# Side-chain replacements in a nanobody designed against a DUF4286 family protein

The target is a DUF4286 family protein from Chitinophagaceae.

Target sequence: MLIYNITMQAEWQIHDAWLLWMYETYLPYAMESGCFEKYQLVQLLETDDSEGPTYALQLYAQSKADYNRYLELYLPQIEHQSLEKWEGSLVSFATLMQVVE

Starting nanobody (VHH), numbered sequentially rather than by an antibody scheme: QVQLQESGGGLVQAGGSLRLSCAASGYTSGIPVMGWYRQAPGKEREFVAAIINGRSEVYADSVKGRFTISRDNAKNTVYLQMNSLKPEDTAVYYCAAIPPDPSLPRYWGQGTQVTVSS

Folding the sequences together gives this model.
């Protein structure tokens, strides 16, 4: 089981609208790809949130092949939408993790 | 499945107030977002307000400062308090819920009419 973890910092001025967009648009799109079995959206605590809160979206893939299919076929479109909508008010980076336990 | 039932619509004079309710029934565990949309005759359905799992409230610019969304988790009910109503608020108001499984479609209520007379 792999976790595609996307860390996102949303500036305070966009935070509420961005969180709604995550539930209305991003999560349905990611899950409808069929590449992931489940998700978890969490907020990072004990971080510098002076410019905005930081969240992690964890997308659980059964295989590396599912993760690679998402990156190649699905991710570019939603990243493009996100950049158009939020521009520099949303900063993100991703890590691929392996479930150990 | 989730079923949504709106109530509280009606006729009110401009400047008046109404409170809409939306009760969710069925498999309501873990619904992350509940909210309100409205549709005036001849127009597209538009966003009004949403509440995200007790964390965030989002309002359309046209209603900000006049409308307040709230949620009673024990009753699985969302409310829209509408103050300082204007004739342009006249519409059918629809309750909506986003299921915890994002691959499922959004749930919609049947709508309740709000009419604001001048």
């Amino acid at each position: 089981m792999l976790i595609y973890n996307i860390t996102m910092q949303a500036e305070w001025q966009i935070h509420d609208a961005w969180l709604l967009w995550m539930y209305e648009t991003y999560l349905p799109y990611a899950m409808e790809s069929g590449c992931f079995e489940k998700y978890q959206l969490v907020q990072l605590l004990e971080t510098d949130d002076s410019e905005g809160p930081t969240y992690a979206l964890q997308l659980y893939a059964q295989s590396k092949a599912d993760y690679n299919r998402y990156l190649e076929l699905y991710l570019p479109q939603i990243e493009h939408q996100s950049l158009e909508k939020w521009e520099g008010s949303l900063v993100s980076f991703a890590t691929l993790m392996q479930v150990v336990e | 499945q989730v079923q949504l039932q709106e109530s509280g619509g009606g006729l009110v004079q401009a400047g008046g107030s109404l409170r809409l309710s939306c009760a969710a029934s069925g498999y309501t565990s873990g619904i992350p977002v509940m909210g309100w949309y409205r549709q005036a005759p001849g127009k597209e359905r538009e966003f009004v307000a949403a509440i995200i799992n007790g964390r965030s409230e989002v309002y359309a610019d046209s209603v900000k400062g006049r409308f307040t969304i709230s949620r009673d988790n024990a009753k699985n009910t969302v409310y829209l308090q509408m103050n300082s109503l204007k004739p342009e608020d006249t519409a059918v108001y629809y309750c909506a819920a986003i299921p915890p499984d994002p691959s499922l479609p959004r749930y919609w209520g049947q709508g309740t009419q709000v009419t604001v007379s001048s």

All structures and effects on binding described here are computed predictions, and none has been measured.

## 1. P102N

In the starting design, which is the first reference, CDR3 Pro102 rests against target Leu27, Pro28, Met31 and Tyr39. Its replacement by asparagine is predicted to be strongly deleterious. The variant cannot be placed on the target with confidence. A polar amide probably suits this hydrophobic patch poorly, and the loop may also miss the rigidity of proline.

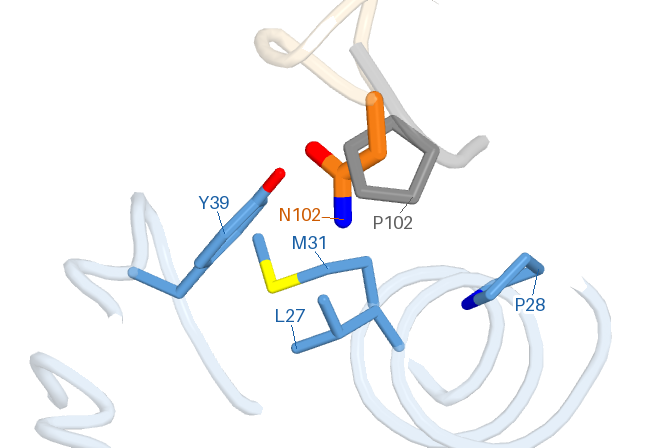
P102N beside target Leu27, Pro28, Met31 and Tyr39, with the old side chain gray, the new one orange and target residues blue. Throughout, dashed lines are the polar contacts of just the one model drawn; the discussion ignores those that don't recur across predictions.

## 2. V58N

Val58 in CDR2 lies against target Asp16 and Leu20. Asparagine here is predicted to be highly deleterious, and no reliable binding mode emerges. The likely cost is the loss of nonpolar cover for target Leu20, which binder Phe47, Ala50 and Ile52 also surround.

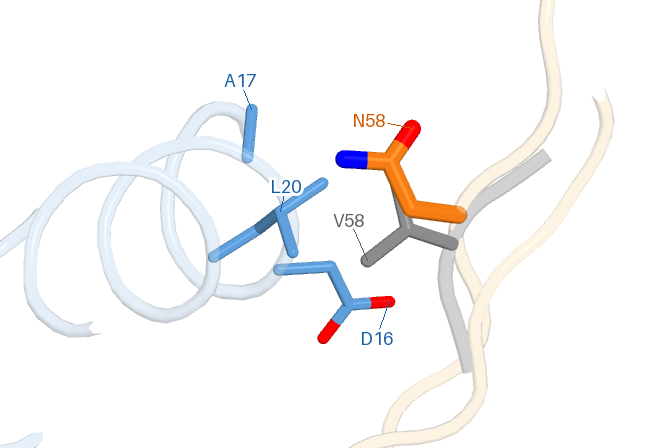
V58N with target Asp16, Ala17 and Leu20.

## 3. S56N and R106K

CDR2 Ser56 touches and hydrogen-bonds to target Asp16, while CDR3 Arg106 forms a salt bridge with target Glu24. The pair of replacements is predicted to be beneficial, and both enter the reference.

Asn56 keeps the contacts of the serine, and Lys106 preserves the salt bridge while also lying against Glu24. Elsewhere, binder Val33 gains contact with target Leu20, and binder Arg55 loses its hydrogen bond to target Gln43. Closer packing may account for the gain, but neither replacement can be credited alone.

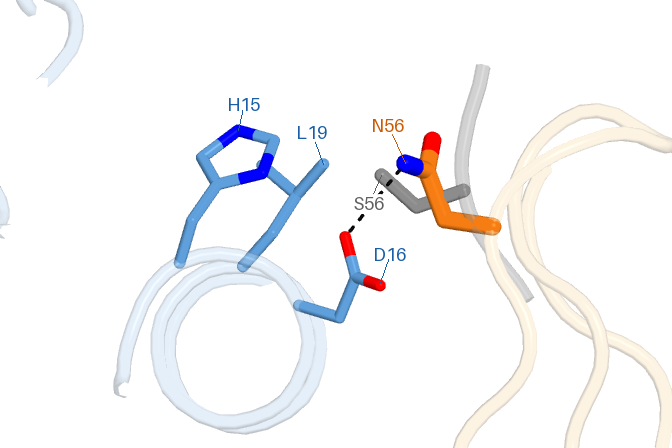
S56N with target His15, Asp16 and Leu19.

## 4. N53L

Asn53 in CDR2 only grazes target Tyr23. The prediction for leucine is deleterious, so the reference stands. Leu53 makes marginal contact with target Leu19 and Tyr23, and binder Asn56 no longer packs against target Asp16. In this setting, leucine seems to bury too little surface to offset that loss.

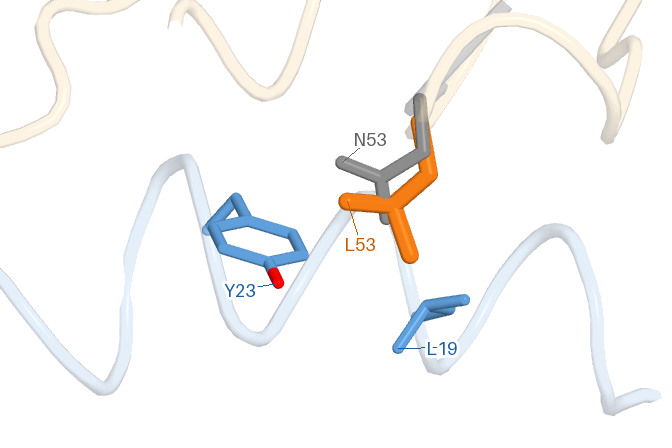
N53L with target Leu19 and Tyr23.

## 5. P32W and I52M

CDR1 Pro32 sits against target Tyr23, and CDR2 Ile52 contacts target Leu19, Leu20 and Tyr23. Together, the replacements are predicted to be strongly deleterious. The complex is too uncertain for contacts to be assigned. A bulky indole and a longer methionine may crowd the space around Tyr23, though either could be responsible.

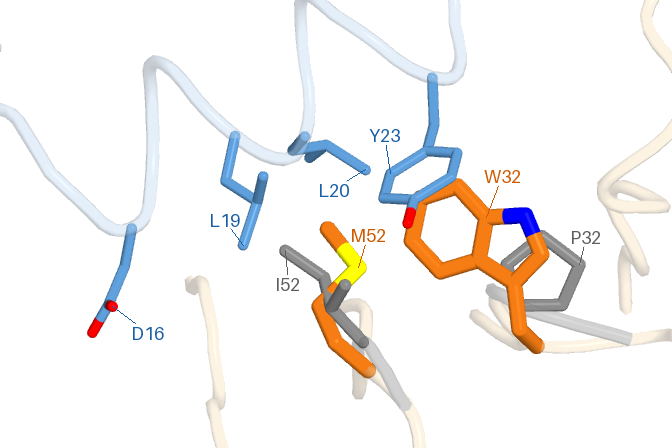
P32W and I52M laid onto the reference pose, with target Asp16, Leu19, Leu20 and Tyr23.

## 6. S103A and K106G

In CDR3, Ser103 brushes target Glu32, and Lys106 packs and pairs with target Glu24. A large deleterious effect is predicted. Ala103 remains in light contact with Glu32, whereas Gly106 has no stable partner on the target. Loss of the salt bridge is the most plausible cause, perhaps compounded by the flexibility of glycine, although the two replacements are not separated.

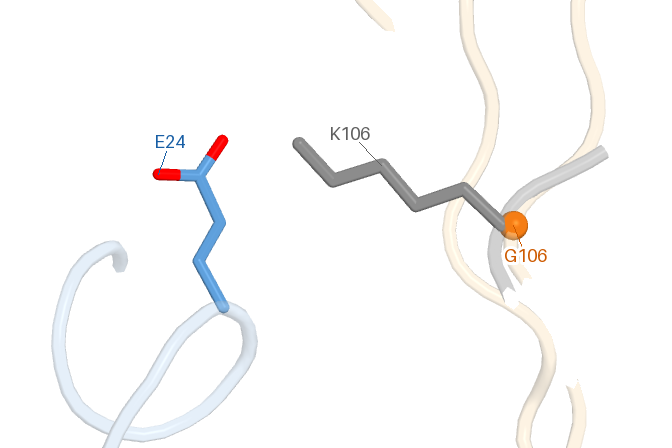
K106G with target Glu24.

## 7. N56S and P102A

Binder Asn56, hydrogen-bonded to target Asp16, reverts to serine, and alanine replaces Pro102 over target Leu27, Pro28, Met31 and Tyr39. This variant is predicted to be severely deleterious.

The nanobody is modelled in a different pose, with Ser56 hydrogen-bonding to target Gln9 and the Asp48 backbone, and Ala102 just reaching target Glu79 and Ser92. Because serine supports the original pose in the starting design, suspicion falls mainly on the loss of proline.

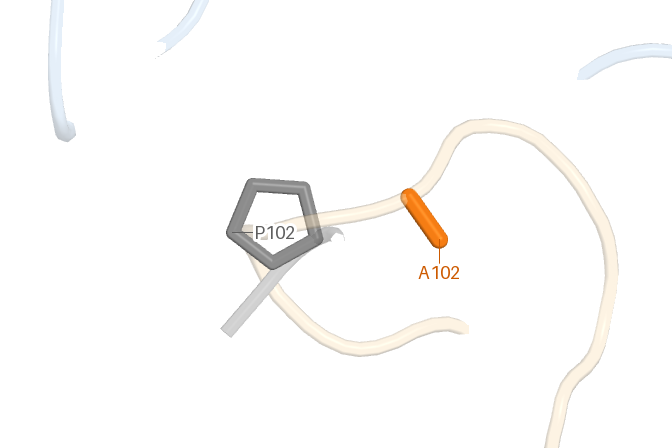
P102A with the old binder laid onto the new pose and no target residue near enough to draw.

## 8. I52P and V58I

Both CDR2 residues touch target Leu20, with Ile52 also meeting Leu19 and Tyr23, and Val58 meeting Asp16 and Ala17. The combination is predicted to be strongly deleterious and yields no dependable pose. Proline removes a backbone hydrogen-bond donor and may distort CDR2, while the extra carbon of isoleucine may not fit at position 58.

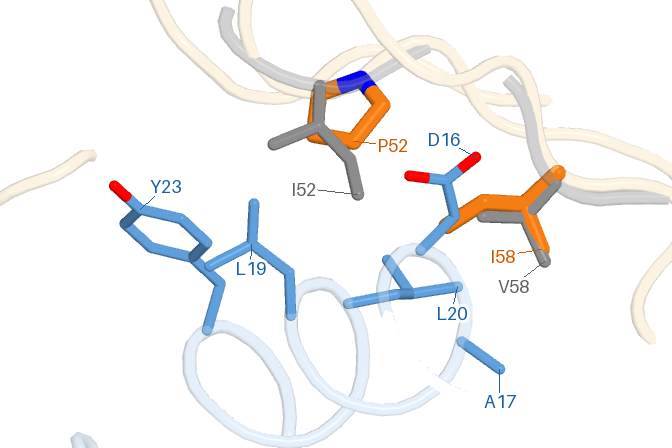
I52P and V58I laid onto the reference pose, with target Asp16, Ala17, Leu19, Leu20 and Tyr23.

## 9. I52V

This replacement trims one carbon from binder Ile52, which lies against target Leu19, Leu20 and Tyr23. It is predicted to be deleterious. Val52 still reaches all three residues, so the contacts offer no clear explanation; the smaller side chain may fill the space less completely.

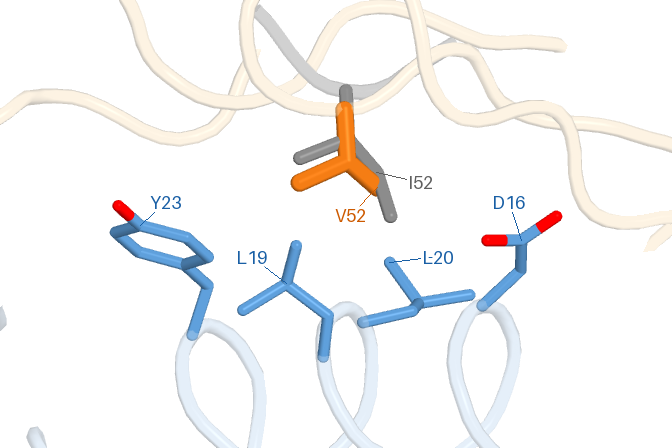
I52V with target Asp16, Leu19, Leu20 and Tyr23.

## 10. I98Q and P100L

In CDR3, Ile98 leans on target Tyr23 and Glu24, and Pro100 lightly touches target Tyr39. The predicted effect is deleterious.

Gln98 retains only the Glu24 contact, and framework Tyr37 loses its hydrogen bond to that glutamate. New hydrogen bonds join the Leu100 backbone to Tyr39 and binder Asn53 to Tyr23. They apparently fail to compensate, possibly because glutamine disturbs the polar arrangement around Glu24.

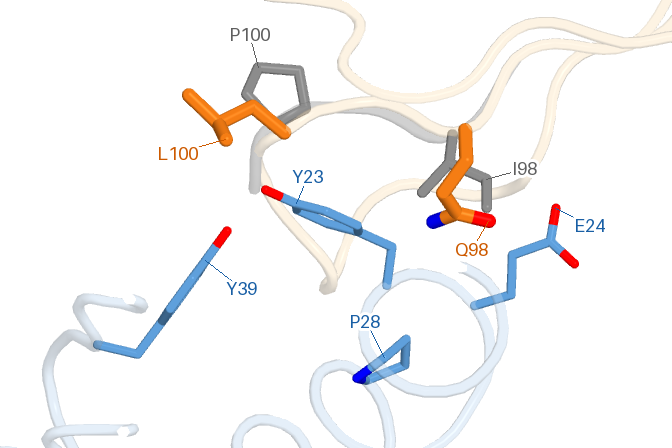
I98Q and P100L with target Tyr23, Glu24, Pro28 and Tyr39.

## 11. I52L and I98N

These two binder isoleucines share target Tyr23, with Ile52 also covering Leu19 and Leu20, and Ile98 touching Glu24. Replacing both is predicted to be highly deleterious, leaving the position of the nanobody unresolved. Altered branching at 52 and a shorter, polar side chain at 98 could each undermine packing on the target helix.

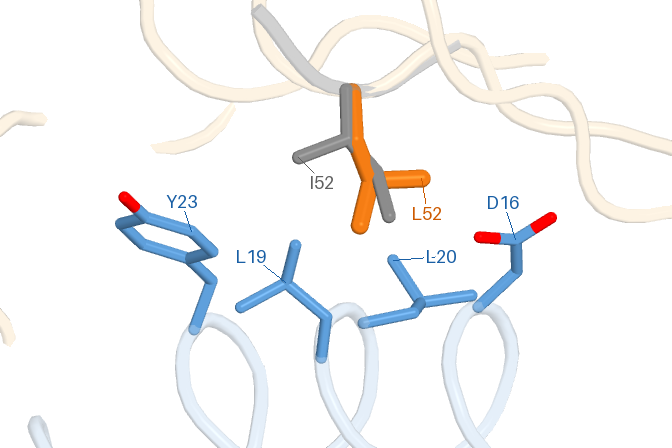
I52L laid onto the reference pose, with target Asp16, Leu19, Leu20 and Tyr23.

## 12. P102L and S103D

Binder Pro102 covers target Leu27, Pro28, Met31 and Tyr39, and Ser103 skims target Glu32. The variant is predicted to be strongly deleterious, with no trustworthy model of the complex. Aspartate may be repelled by Glu32. Polar, small and larger hydrophobic residues at 102 all occur in poor variants, which also suggests a role for the proline ring itself.

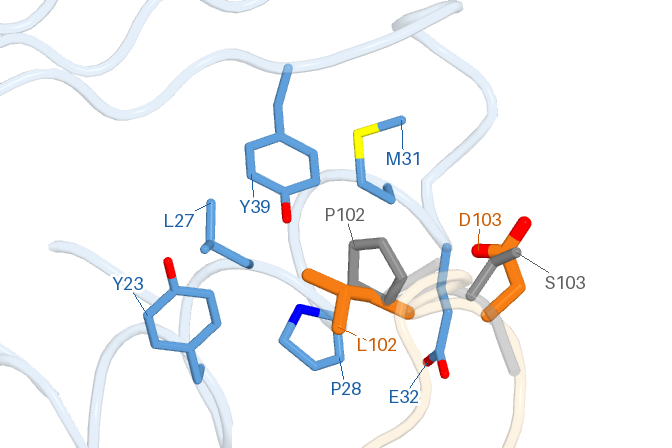
P102L and S103D with target Tyr23, Leu27, Pro28, Met31, Glu32 and Tyr39.

## 13. N56Y

Binder Asn56 engages target Asp16 through packing and a hydrogen bond. Tyrosine is predicted to be beneficial and is carried forward. Tyr56 gives up the hydrogen bond but spreads across target His15, Asp16 and Leu19. The broader surface covered by the aromatic ring appears to be worth more than the polar interaction.

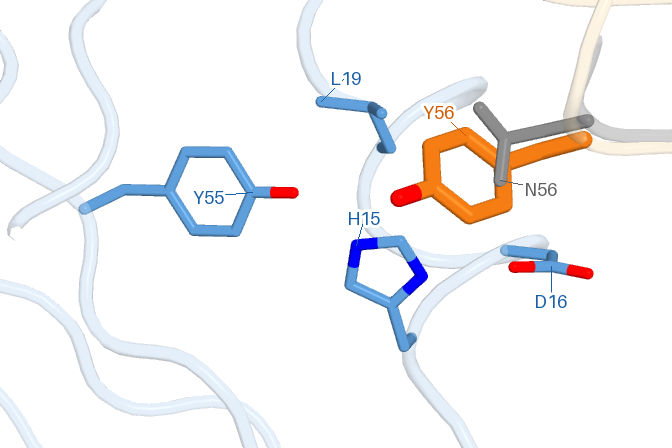
N56Y with target His15, Asp16, Leu19 and Tyr55.

## 14. P32V and I52L

Binder Pro32 contacts target Tyr23, which Ile52 also touches along with Leu19 and Leu20. The prediction for this pair is strongly deleterious. Val32 and Leu52 keep the same partners, but a hydrogen bond from the binder Pro100 backbone to target Tyr39 is lost. The local contacts do not explain so large an effect; a change in side-chain shape may shift how the nanobody sits.

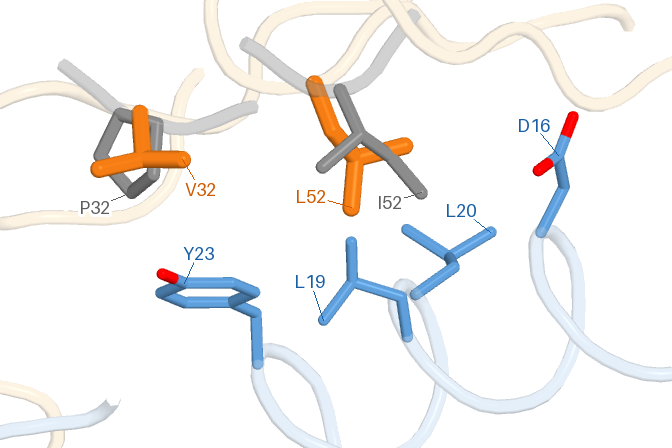
P32V and I52L with target Asp16, Leu19, Leu20 and Tyr23.

## 15. I52V and N53L

Two CDR2 replacements are combined, at Ile52, which meets target Leu19, Leu20 and Tyr23, and at Asn53, which scarcely reaches Tyr23. The pair is predicted to be beneficial, and the variant becomes the reference.

Val52 holds all three contacts, and Leu53 now packs against Tyr23. Each replacement alone is predicted to be deleterious (variants 4 and 9), so the smaller valine may let leucine settle against the ring. Those variants lack Tyr56, however, which could also contribute to the reversal.

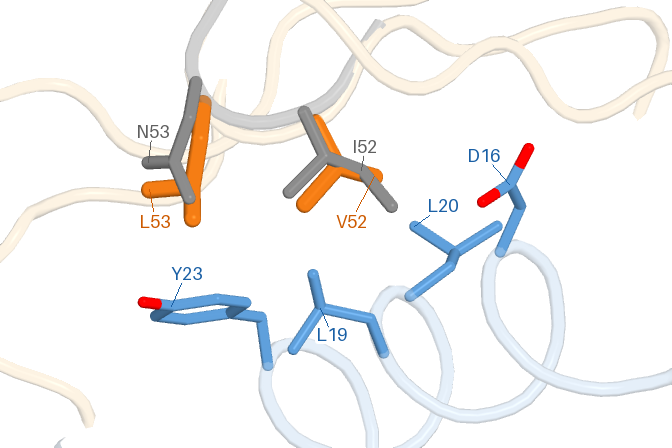
I52V and N53L with target Asp16, Leu19, Leu20 and Tyr23.

## 16. V52L

Binder Val52 spans target Leu19, Leu20 and Tyr23. Leucine in its place is predicted to be severely deleterious. Leu52 keeps the two target leucines but loses Tyr23. Together with variants 11 and 14, this suggests that the site prefers a side chain branched at the β-carbon, as valine and isoleucine are, and that hydrophobicity alone is insufficient.

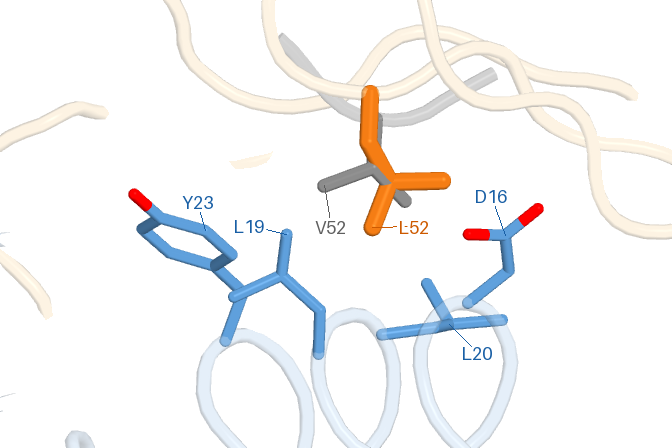
V52L with target Asp16, Leu19, Leu20 and Tyr23.

## 17. P32V and D101G

Binder Pro32 rests on target Tyr23, whereas CDR3 Asp101 has no persistent target contact. The replacements are predicted to be neutral and are not retained.

Val32 still meets Tyr23, and Gly101 grazes target Tyr39. Binder Leu104 gains target Tyr23, Leu27 and Pro28, while Ile98 releases the first and Pro102 the other two, an exchange that appears to balance out. The tolerance of Val32 here also points to Leu52 as the likelier liability in variant 14.

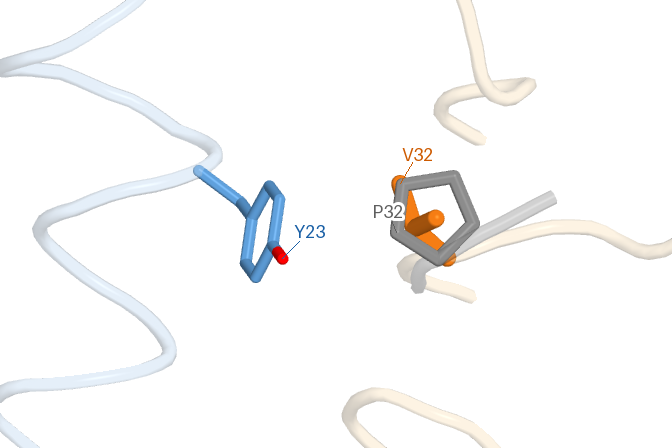
P32V with target Tyr23.

## 18. P100K

Pro100 in CDR3 is in slight contact with target Tyr39. A neutral effect is predicted for lysine, and the reference is unchanged. Lys100 hydrogen-bonds to Tyr39 through its backbone, while binder Lys106 loses its packing against target Glu24. Leucine makes the same backbone bond in variant 10, so this interaction probably depends little on the side chain.

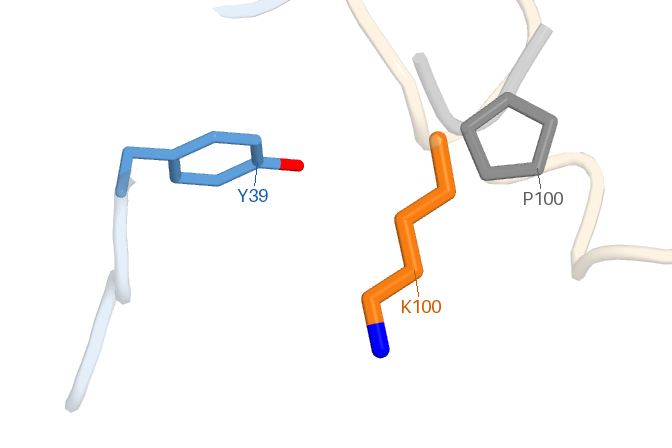
P100K with target Tyr39.

## 19. S103P

Ser103 in CDR3 makes only glancing contact with target Glu32. Proline is predicted to be beneficial and joins the reference.

Pro103 lies against target Met31 and Glu32. Binder Leu104 again takes over target Tyr23 from Ile98, and Leu27 and Pro28 from Pro102. Since the same exchange accompanies a neutral result in variant 17, the gain more likely comes from the new proline's own packing or from a stiffer loop.

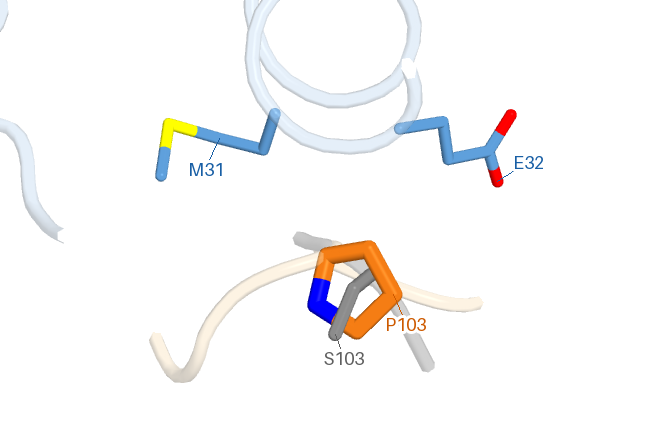
S103P with target Met31 and Glu32.

## Final design and predicted preferences of the target

Variant 19 is the best design overall and carries I52V, N53L, S56Y, S103P and R106K. Relative to the start, this set is predicted to be strongly beneficial, and its interface is modelled with confidence.

Final sequence: QVQLQESGGGLVQAGGSLRLSCAASGYTSGIPVMGWYRQAPGKEREFVAAIVLGRYEVYADSVKGRFTISRDNAKNTVYLQMNSLKPEDTAVYYCAAIPPDPPLPKYWGQGTQVTVSS

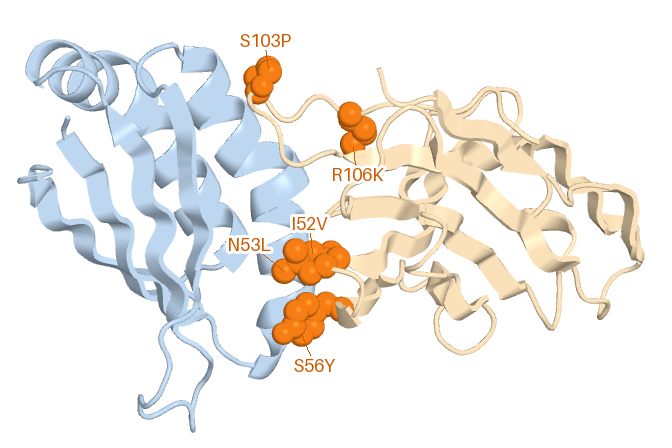
The final complex, with the target pale blue, the binder pale orange and side chains that differ from the start as orange spheres.

The predictions favor closely fitted nonpolar cover for the helical face formed by target Leu19, Leu20 and Tyr23. Binder Pro32, Val33, Phe47, Ala50, Val52, Leu53 and Val58 supply it. Position 52 does best with a β-branched residue, and an aromatic ring at 56 extends the cover to target His15 and Asp16. Val52 and Leu53 are favored only as a pair, tested alongside Tyr56.

Target Glu24 appears best served by a positive charge at binder position 106, a hydrogen bond from Tyr37 and nonpolar packing from Ile98. Further along, the favored CDR3 places Pro102, Pro103 and Leu104 over target Leu27, Pro28, Met31, Glu32 and Tyr39, while position 100 bonds to Tyr39 through its backbone. Binder positions 32, 100 and 101 show some tolerance of change.

The predictions disfavor removing Pro102, placing leucine at 52 or placing asparagine at 58. On the weaker evidence of paired replacements, they also disfavor tryptophan at 32, methionine or proline at 52, isoleucine at 58, polar amides at 98, aspartate at 103 and glycine at 106.